Substitutions in an antibody Fv directed at a ChsH2 OB-fold protein

The target was the ChsH2 C-terminal OB-fold domain-containing protein from Chloroflexota.

Target sequence: MTIKKIVSVDPSRFKLNEVNPDEFKLIGYTCNECDIFIFGPATNCQKCTNADVTPVDFSGDATLHSYTLIKVAPAGWIGATPYILAEAELSEGPHVLAEIIGVDFDDLSVGIPLKIAYVIHDSDKVATAVYKWQVSK

Starting Fv, numbered sequentially along each chain: VH: QVQLQQSGGGSVKPGGSLKLSCSASGFTVKNYYMSWVRQTPEKRLEWVASMDQSGTTYYPDTVKGRFTISRDTVKNIVYLQMSSLRSEDTAMYYCVRSSTNSVYWGQGTTVTVSS VL: DVLLTQTPLSLPVSLGEQASISCRSSQSLLDSDGDNWLEWYLQKPGQSPKLLIYKASNRASGVPDRFSGSGSGTDFTLKISRVEAEDLGIYYCFQNEHRPYTFGGGTKLEIK

Folding the sequences together gives this model.
């Protein structure tokens, strides 16, 4: 049985492959002038303001930069509380905020290796893929 | 290379239990919609369980409460726990991987329920 | 539950001839987006079923273009324009618009 299309929670930051759910990427831009990387949508470089930016797919490899336990969720949060919000530094440089899953808060430390993943928030009409951090090892 | 390697079948008496395994390679089971489909001796095909990527499970009334689909995302295995088995559960059981435009079937595992 | 009725139950054909298999659904398989959630499967002797057609008319990867699906709502047809020996087996229609998901009873394609 085939399934309905799964949509990215934010197609400008997280790209899915329609035919291969194992193929997914965080995306953004690189500045052709100063060689920095930008996570998500960009029309201009955030450092030098030049408009010469090129789309790029990120590896999804990162390190844990900072993290916190969220006990009172913001409006619109679908997941459980408490949850762990992680700031991860991509191997390409940009920082990406997302929930970290599959690990206890007390087992985390700054600098551990992370890999991008996603979970599905299913509904009667639309399945949405939401990117998350996981510990690599 | 995508593979679904099934095991765990056999013969049991009515009221018995059996756990089927579906070992996946070449893909991550957590990222796919996984199902069990059975084929009766009369060659009828019947959907019996599914698990979506969020881990939500679905069953027809014929098996609800008796069958449980589960997964081990570390070992990359999908299971079907069958309980309170009846003679009408005798079938070839297939593990099935689904995407938007493709469906992969395992080789099948025979379950026989007889006195 | 959605009942899928396939006709014929057995279909003898000569190689190179056209074959046509009907599937009728007791309920509409058309969703709110205009997609028909009807699939066709072939099970060759001694093999697992394989997907031929999804969403009524889309061929799965690797399926020859001599296979075509058509129909909408409750009436669906699978056609094989030039039957080959490798097309032998049992053809099943399947719906996944309404739970529980259900299969047709099958059509056995036989070479004369």
């Amino acid at each position: 049985m085939t399934i309905k299309k799964i949509v990215s929670v934010d197609p400008s930051r997280f790209k899915l492959n329609e035919v291969n759910p194992d193929e997914f990427k965080l995306i953004g831009y690189t500045c052709n002038e100063c060689d920095i990387f930008i996570f998500g949508p960009a029309t201009n470089c955030q450092k030098c303001t030049n408009a010469d930016v090129t789309p790029v797919d990120f590896s999804g490899d990162a390190t844990l930069h900072s993290y916190t336990l969220i006990k009172v969720a913001p409006a619109g949060w679908i997941g459980a509380t408490p949850y762990i919000l992680a700031e991860a530094e991509l191997s390409e440089g940009p920082h990406v905020l997302a929930e970290i899953i599959g690990v206890d808060f007390d087992d985390l430390s700054v600098g551990i290796p992370l890999k991008i993943a996603y979970v599905i928030h299913d509904s009667d009409k639309v399945a949405t893929a939401v990117y998350k951090w996981q510990v690599s090892k | 290379q995508v593979q679904l390697q099934q095991s765990g079948g056999g013969s049991v008496k009515p009221g018995g239990s059996l756990k089927l395994s579906c070992s996946a390679s070449g893909f991550t089971v957590k990222n796919y919609y996984m199902s069990w489909v059975r084929q009766t001796p009369e060659k009828r095909l019947e959907w019996v369980a599914s698990m979506d990527q969020s881990g939500t499970t679905y069953y027809p009334d014929t098996v609800k409460g008796r069958f449980t689909i589960s997964r081990d995302t570390v070992k990359n295995i999908v299971y079907l726990q069958m309980s309170s088995l009846r003679s009408e559960d005798t079938a070839m059981y297939y593990c099935v991987r689904s995407s938007t435009n493709s469906v992969y079937w395992g080789q099948g595992t025979t379950v026989t329920v007889s006195s | 539950d959605v009942l899928l009725t396939q006709t014929p139950l057995s279909l003898p054909v000569s190689l190179g001839e056209q074959a046509s298999i009907s599937c009728r659904s007791s309920q509409s398989l058309l969703d709110s987006d205009g997609d028909n959630w009807l699939e066709w499967y072939l099970q060759k002797p001694g093999q697992s079923p394989k997907l031929l057609i999804y969403k009524a008319s889309n061929r799965a990867s690797g399926v020859p273009d001599r296979f075509s699906g058509s129909g909408s709502g409750t009436d669906f047809t699978l056609k094989i324009s030039r039957v080959e020996a490798e097309d032998l087996g049992i053809y099943y229609c399947f719906q996944n618009e309404h739970r529980p998901y259900t299969f047709g009873g099958g059509t056995k394609l036989e070479i004369k």

All structures and outcomes here came from computational prediction, and none was measured in an assay.

1. The first candidate changed heavy-chain Tyr33 to Trp in CDR-H1 and heavy-chain Asn101 to Tyr in CDR-H3. The old residues lay against target Ile3 and Val19, respectively. This variant was predicted to be a stronger binder than the starting design and became the template, the best design so far. Trp33 stayed on target Ile3, Tyr101 reached target Glu18 as well as Val19, and heavy-chain Thr100 gained a hydrogen bond to the backbone of target Lys4. The larger rings probably buried more surface, though neither substitution could be credited alone.

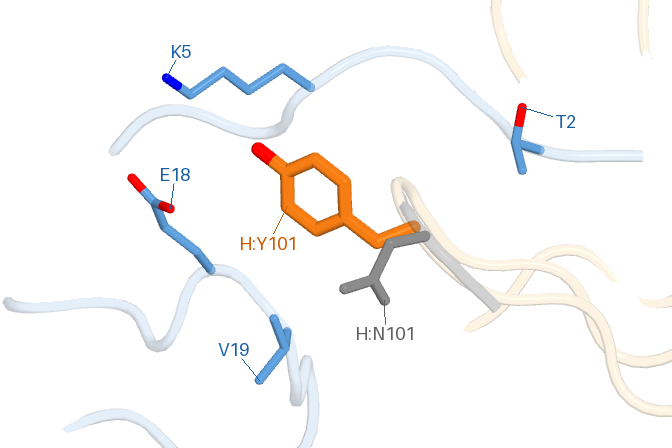
Heavy-chain Asn101 to Tyr, with the old side chain gray, the new one orange, and target Thr2, Lys5, Glu18 and Val19 blue. Each close-up shows one of several predicted models, with close polar atoms joined by dashes; the description keeps to bonds found in a majority of the models.

2. Heavy-chain Asn31 to Tyr replaced a CDR-H1 residue that touched target Pro21 and Tyr118 and hydrogen-bonded to Asp22. The change was predicted to stabilize binding and was carried into the template. Tyr31 rested against target Asp22, Phe24 and Tyr118, and a close approach of like charges between heavy-chain Asp52 and target Asp122 disappeared. A ring likely suited the target's aromatic patch better than a small amide did.

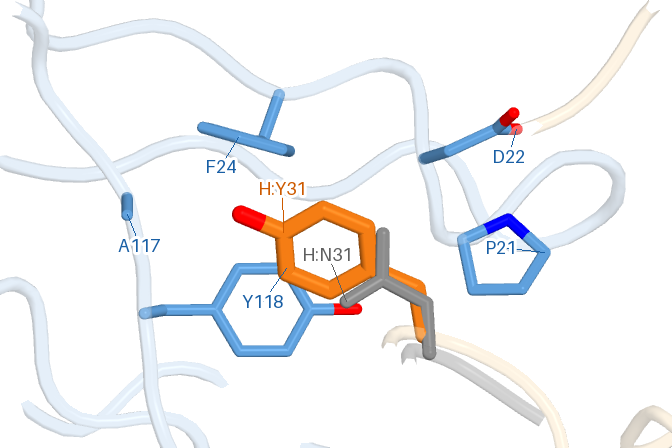
Heavy-chain Asn31 to Tyr, with target Pro21, Asp22, Phe24 and Tyr118.

3. Heavy-chain Ser54 to Trp altered a CDR-H2 residue that hydrogen-bonded to the backbone of target Ile120. Against the template, the computed binding outcome was a large loss, so Ser54 stayed. The tryptophan touched target Ile120 and His121 but lacked the hydrogen bond. Added bulk was apparently a poor exchange for a small polar group close to the target backbone.

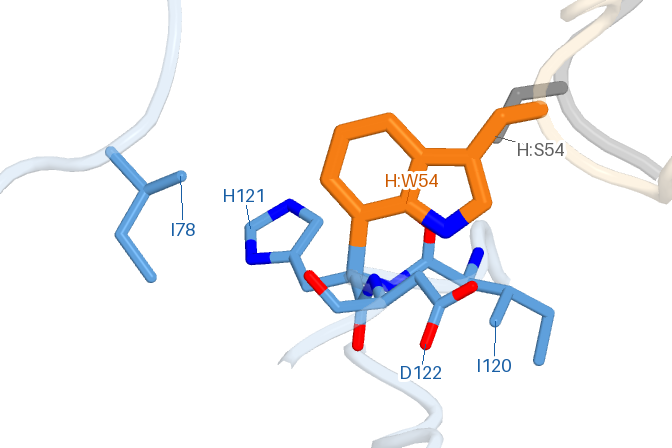
Heavy-chain Ser54 to Trp, with target Ile120, His121 and Asp122.

4. This candidate changed heavy-chain Ser99 to Asn in CDR-H3, where the serine touched target Pro21 and shared a backbone-to-backbone hydrogen bond with target Ile3. Predicted binding stayed about level, and the template was kept. Asn99 preserved the hydrogen bond but lost the Pro21 contact. Heavy-chain Tyr32 also eased off target Asp22, and heavy-chain Asp52 again approached target Asp122. The exchange may have been tolerated because the main interaction here ran through the backbone.

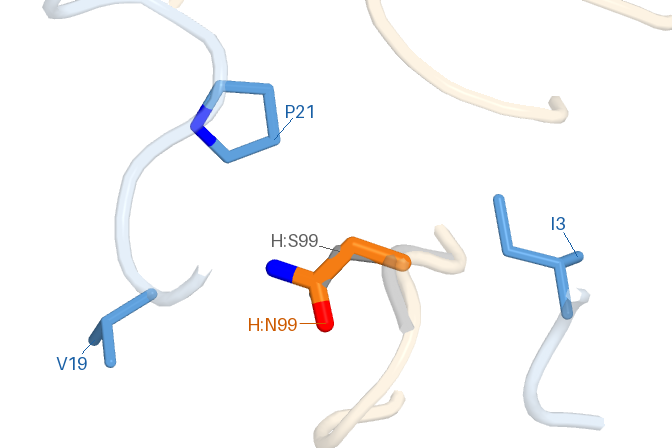
Heavy-chain Ser99 to Asn, with target Ile3, Val19 and Pro21.

5. Heavy-chain Tyr31 to Gly was paired with heavy-chain Trp33 to Tyr. Tyr31 had covered target Asp22, Phe24 and Tyr118, while Trp33 met target Ile3. The variant was predicted to bind far more weakly than the template and was dropped. Tyr33 still met Ile3, but Gly31 only grazed the target. Heavy-chain Thr28 and Tyr32 lost hydrogen bonds to target Asp22, as did heavy-chain Lys30 to target Gln134, and new contacts elsewhere did not compensate. Removing the ring at position 31 plausibly loosened CDR-H1, although the reversion at 33 may have contributed.

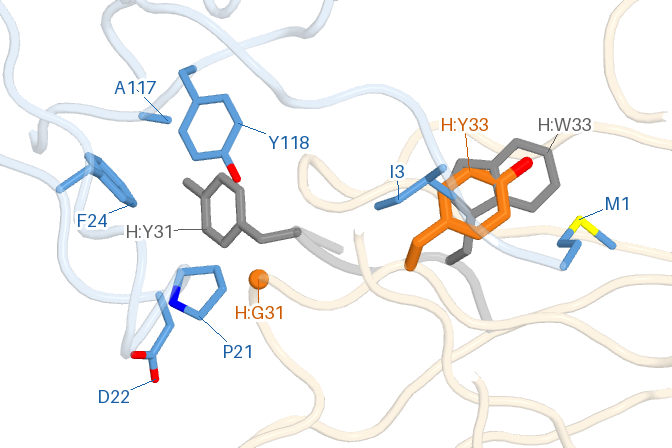
Heavy-chain Tyr31 to Gly and Trp33 to Tyr, with target Ile3, Pro21, Asp22, Phe24 and Tyr118.

6. Light-chain Phe94 to Asn replaced a CDR-L3 ring that sat against target Met1. The modelled verdict was roughly neutral for binding, and the template kept Phe94. Asn94 made only glancing contact with the methionine. The ring seemed dispensable, perhaps because other residues from both antibody chains also surrounded Met1.

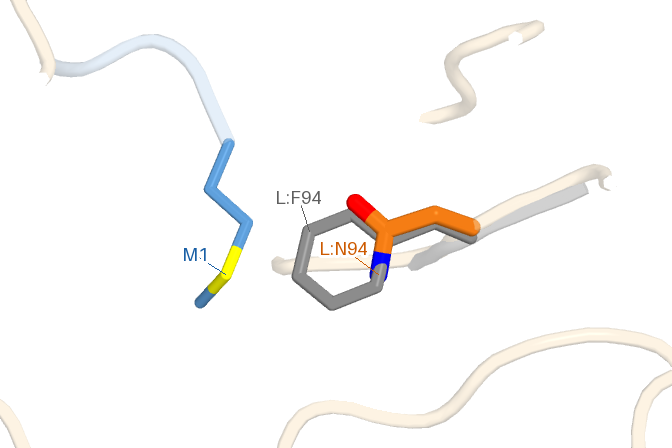
Light-chain Phe94 to Asn, with target Met1.

7. Heavy-chain Ser98 to Asp changed a CDR-H3 residue that touched target Met1 and hydrogen-bonded to its backbone. The predicted result was a large loss of binding relative to the template, which stood. Asp98 still touched Met1, but without the hydrogen bond. Heavy-chain Ser99 lost its backbone bond to target Ile3, and heavy-chain Trp47 lost contact with Met1. A carboxylate cannot donate a hydrogen bond as a hydroxyl does and is costly to bury, which probably outweighed the hydrogen bonds gained in CDR-H1.

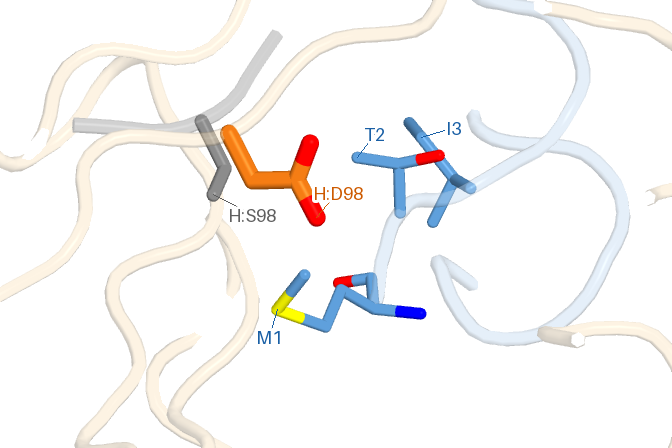
Heavy-chain Ser98 to Asp, with target Met1, Thr2 and Ile3.

8. Heavy-chain Val103 to Pro replaced a CDR-H3 side chain lying against target Met1 and Thr2. With this substitution, expected binding went down sharply, and it was not adopted. Pro103 retained only Met1, while heavy-chain Thr100 lost both its hydrogen bond to the backbone of target Lys4 and its contact with Lys5. Proline's constrained backbone may have shifted the loop away from the target's N-terminal segment.

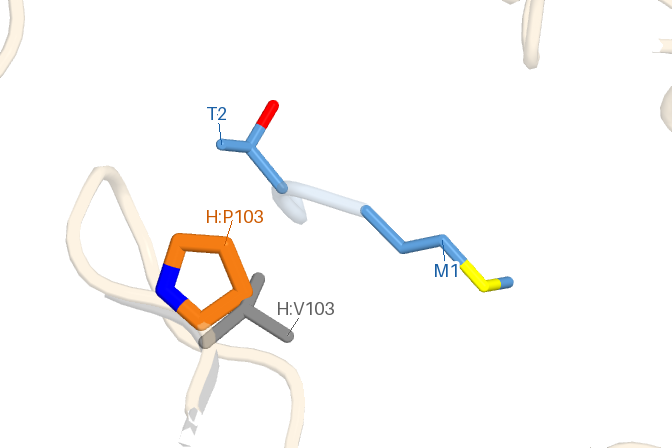
Heavy-chain Val103 to Pro, with target Met1 and Thr2.

9. This candidate combined heavy-chain Tyr31 to His with light-chain Phe94 to Tyr. Tyr31 had contacted target Asp22, Phe24 and Tyr118, and Phe94 had contacted target Met1. The variant was little different from the template in predicted binding, and neither substitution was retained. His31 lay against target Pro21, Phe24 and Tyr118 and hydrogen-bonded to Asp22, while Tyr94 stayed on Met1. Each new ring seemed able to stand in for the old, though offsetting effects could not be excluded.

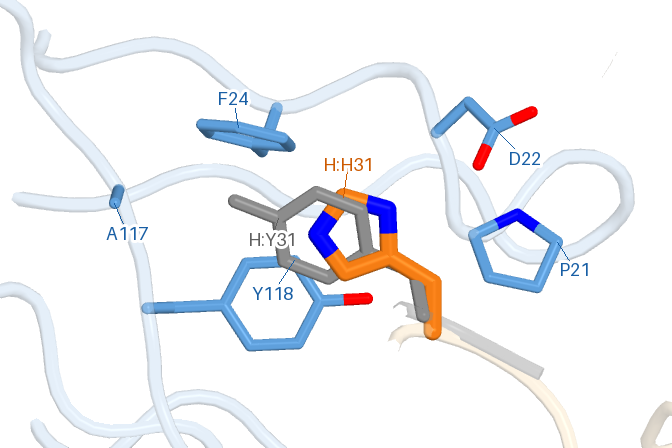
Heavy-chain Tyr31 to His, with target Pro21, Asp22, Phe24 and Tyr118.

10. Heavy-chain Tyr32 to His altered a CDR-H1 residue that leaned on target Pro21 and Asp22 and hydrogen-bonded to the latter. The change was computed to destabilize binding, so the template kept Tyr32. His32 preserved the hydrogen bond and the Pro21 contact but no longer packed against Asp22, and heavy-chain Ser99 lost touch with Pro21. The smaller ring may have covered this target loop less well, although similar contact losses had been tolerated in candidate 4.

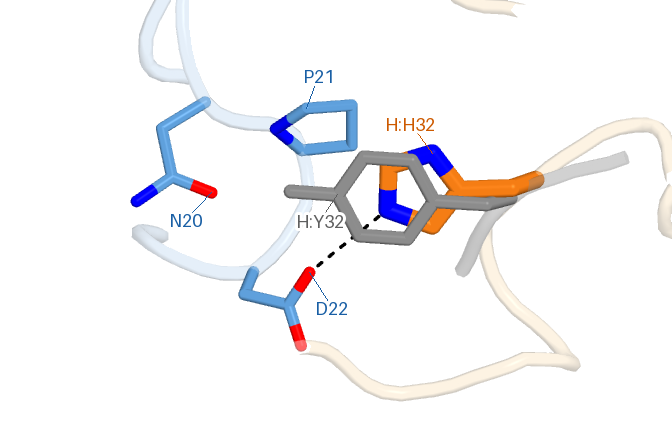
Heavy-chain Tyr32 to His, with target Asn20, Pro21 and Asp22.

11. Heavy-chain Tyr31 to Asp came together with heavy-chain Gln53 to Tyr in CDR-H2. Tyr31 had met target Asp22, Phe24 and Tyr118, and Gln53 had met target Ile120. Compared with the template, the predicted binding outcome was a large loss, and the pair was discarded. The complex could not be modelled reliably, so no contacts explained the result. Trading a ring for a negative charge beside target Asp22 was a plausible cause, but the two substitutions were not separated.

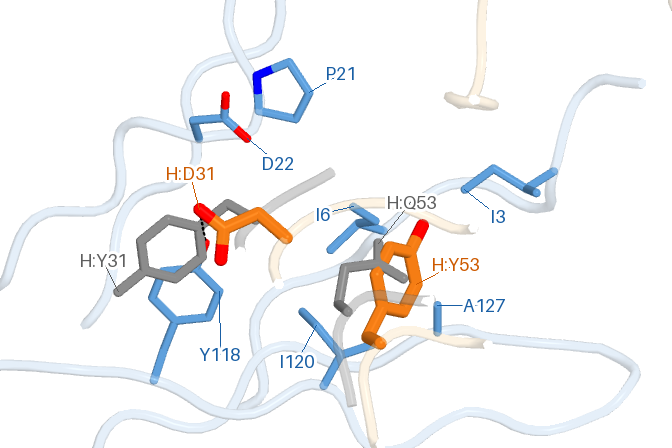
Heavy-chain Gln53 to Tyr and Tyr31 to Asp, with target Ile3, Ile6, Asp22, Tyr118 and Ile120.

12. Heavy-chain Gln53 to Trp was a single substitution of the glutamine resting on target Ile120. Predicted binding went up, and this candidate became the template. Trp53 spread across target Ile3, Ile6, Ile120, Asp122 and Ala127, and heavy-chain Thr28 gained a hydrogen bond to target Asp22. The broad indole probably covered a largely hydrophobic patch that glutamine had only bordered. The gain came even though heavy-chain Asp52 was again close to target Asp122.

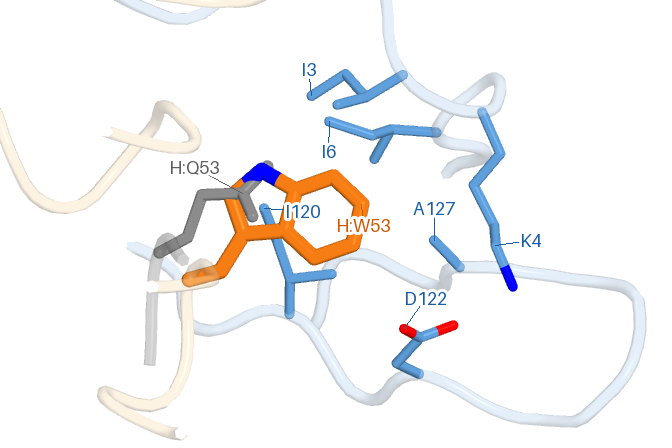
Heavy-chain Gln53 to Trp, with target Ile3, Ile6, Ile120, Asp122 and Ala127.

13. This candidate changed heavy-chain Tyr31 to Val. In the updated template, the tyrosine touched target Pro21, Asp22, Phe24 and Tyr118 and hydrogen-bonded to the Tyr118 backbone. The variant was predicted to be a much weaker binder, so Tyr31 stayed. Val31 kept only the packing against Pro21 and Tyr118, and heavy-chain Lys30 lost its hydrogen bond to target Gln134. Hydrophobicity alone seemed insufficient at a position that apparently needed the reach and flat face of a ring.

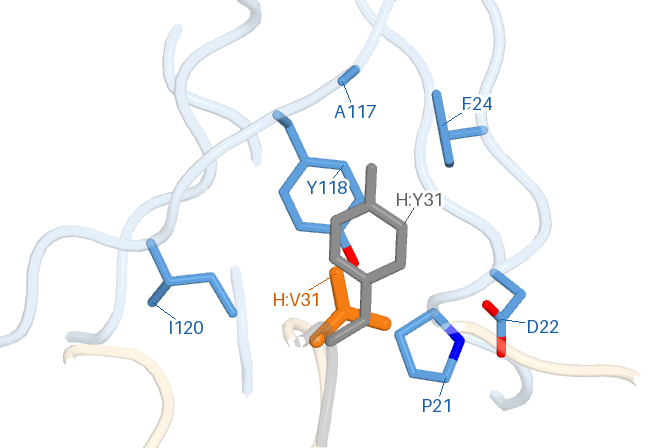
Heavy-chain Tyr31 to Val, with target Pro21, Asp22, Phe24 and Tyr118.

14. Heavy-chain Phe27 to Met replaced a CDR-H1 residue that only brushed target Asp22. The predicted verdict was essentially neutral for binding, leaving the template unchanged. Met27 was just as marginal a contact, which suggested that this side chain contributed little directly to the interface.

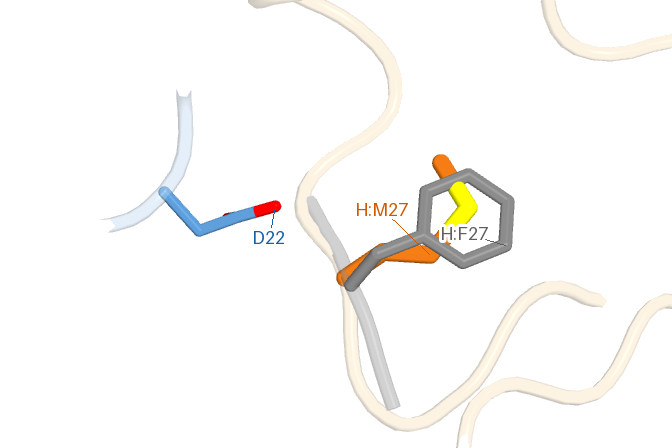
Heavy-chain Phe27 to Met, with target Asp22.

15. Heavy-chain Ser102 to Glu changed a CDR-H3 residue that scarcely reached target Thr2. Against the template, the computed binding outcome was a wash, and Ser102 was kept. Glu102 skimmed target Thr2 and Val19. The added charge probably mattered little because it remained at the edge of the interface.

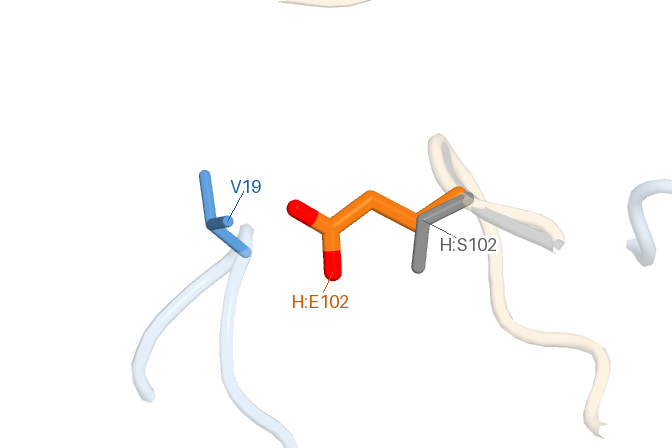
Heavy-chain Ser102 to Glu, with target Val19.

16. Light-chain Asp33 to Thr altered a CDR-L1 residue with no consistent target contact. Expected binding stayed about where it was, and the substitution was not carried forward. Thr33 likewise found no lasting partner, so the position appeared to lie outside the binding surface.

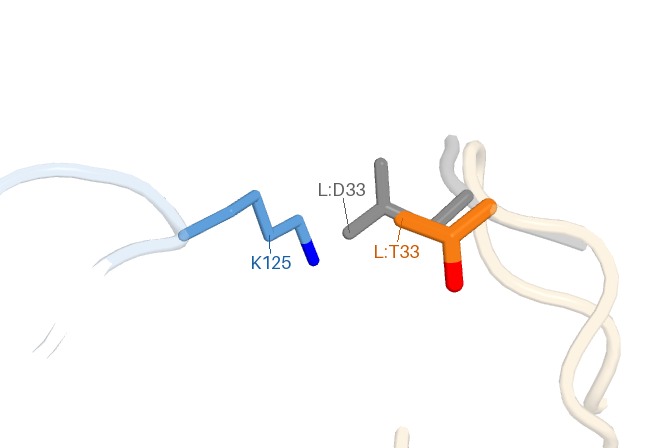
Light-chain Asp33 to Thr, with target Lys125.

The best design overall was candidate 12, carrying heavy-chain Asn31 to Tyr, Tyr33 to Trp, Gln53 to Trp and Asn101 to Tyr, with the light chain unchanged. It was predicted to bind far better than the starting Fv, and its interface was modelled with confidence.

Final sequence: VH: QVQLQQSGGGSVKPGGSLKLSCSASGFTVKYYWMSWVRQTPEKRLEWVASMDWSGTTYYPDTVKGRFTISRDTVKNIVYLQMSSLRSEDTAMYYCVRSSTYSVYWGQGTTVTVSS VL: DVLLTQTPLSLPVSLGEQASISCRSSQSLLDSDGDNWLEWYLQKPGQSPKLLIYKASNRASGVPDRFSGSGSGTDFTLKISRVEAEDLGIYYCFQNEHRPYTFGGGTKLEIK

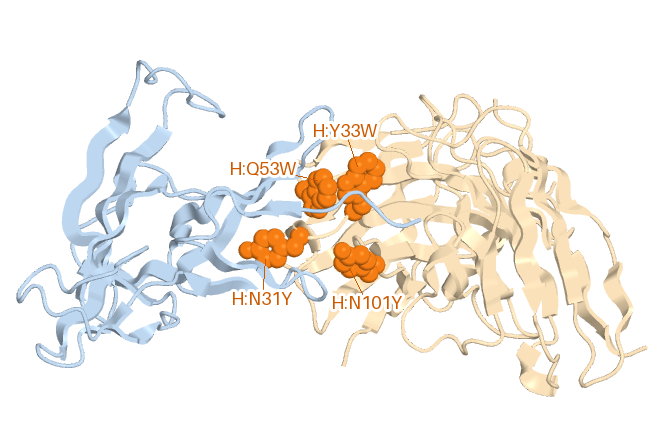
The whole final complex, with the target pale blue, the binder pale orange and the side chains that differ from the start as orange spheres.

The predictions favored large aromatic side chains on two target patches. At heavy-chain 31 they favored a ring that reached target Phe24 and Tyr118, with Tyr the best supported and His tolerated in a paired substitution. At heavy-chain 53 they favored Trp over the surface formed by target Ile3, Ile6, Ile120 and Ala127. Tyr was preferred to His at heavy-chain 32, beside target Pro21 and Asp22. Heavy-chain Trp33 and Tyr101 were favored as a pair, with their separate contributions unknown.

The predictions also favored preserving the hold on the target's N-terminal residues. This involved the small hydroxyl side chain of heavy-chain Ser98, the backbone of heavy-chain Ser99, packing by heavy-chain Val103, and hydrogen bonds from light-chain Glu39, Tyr41 and Asn96, which were never varied. The heavy-chain substitutions to avoid were Val at 31, Trp at 54, Asp at 98 and Pro at 103, and probably Gly or Asp at 31, each tried only alongside another change. The substitutions tried at heavy-chain 27, 99 and 102 and light-chain 33 and 94 made little difference to predicted binding.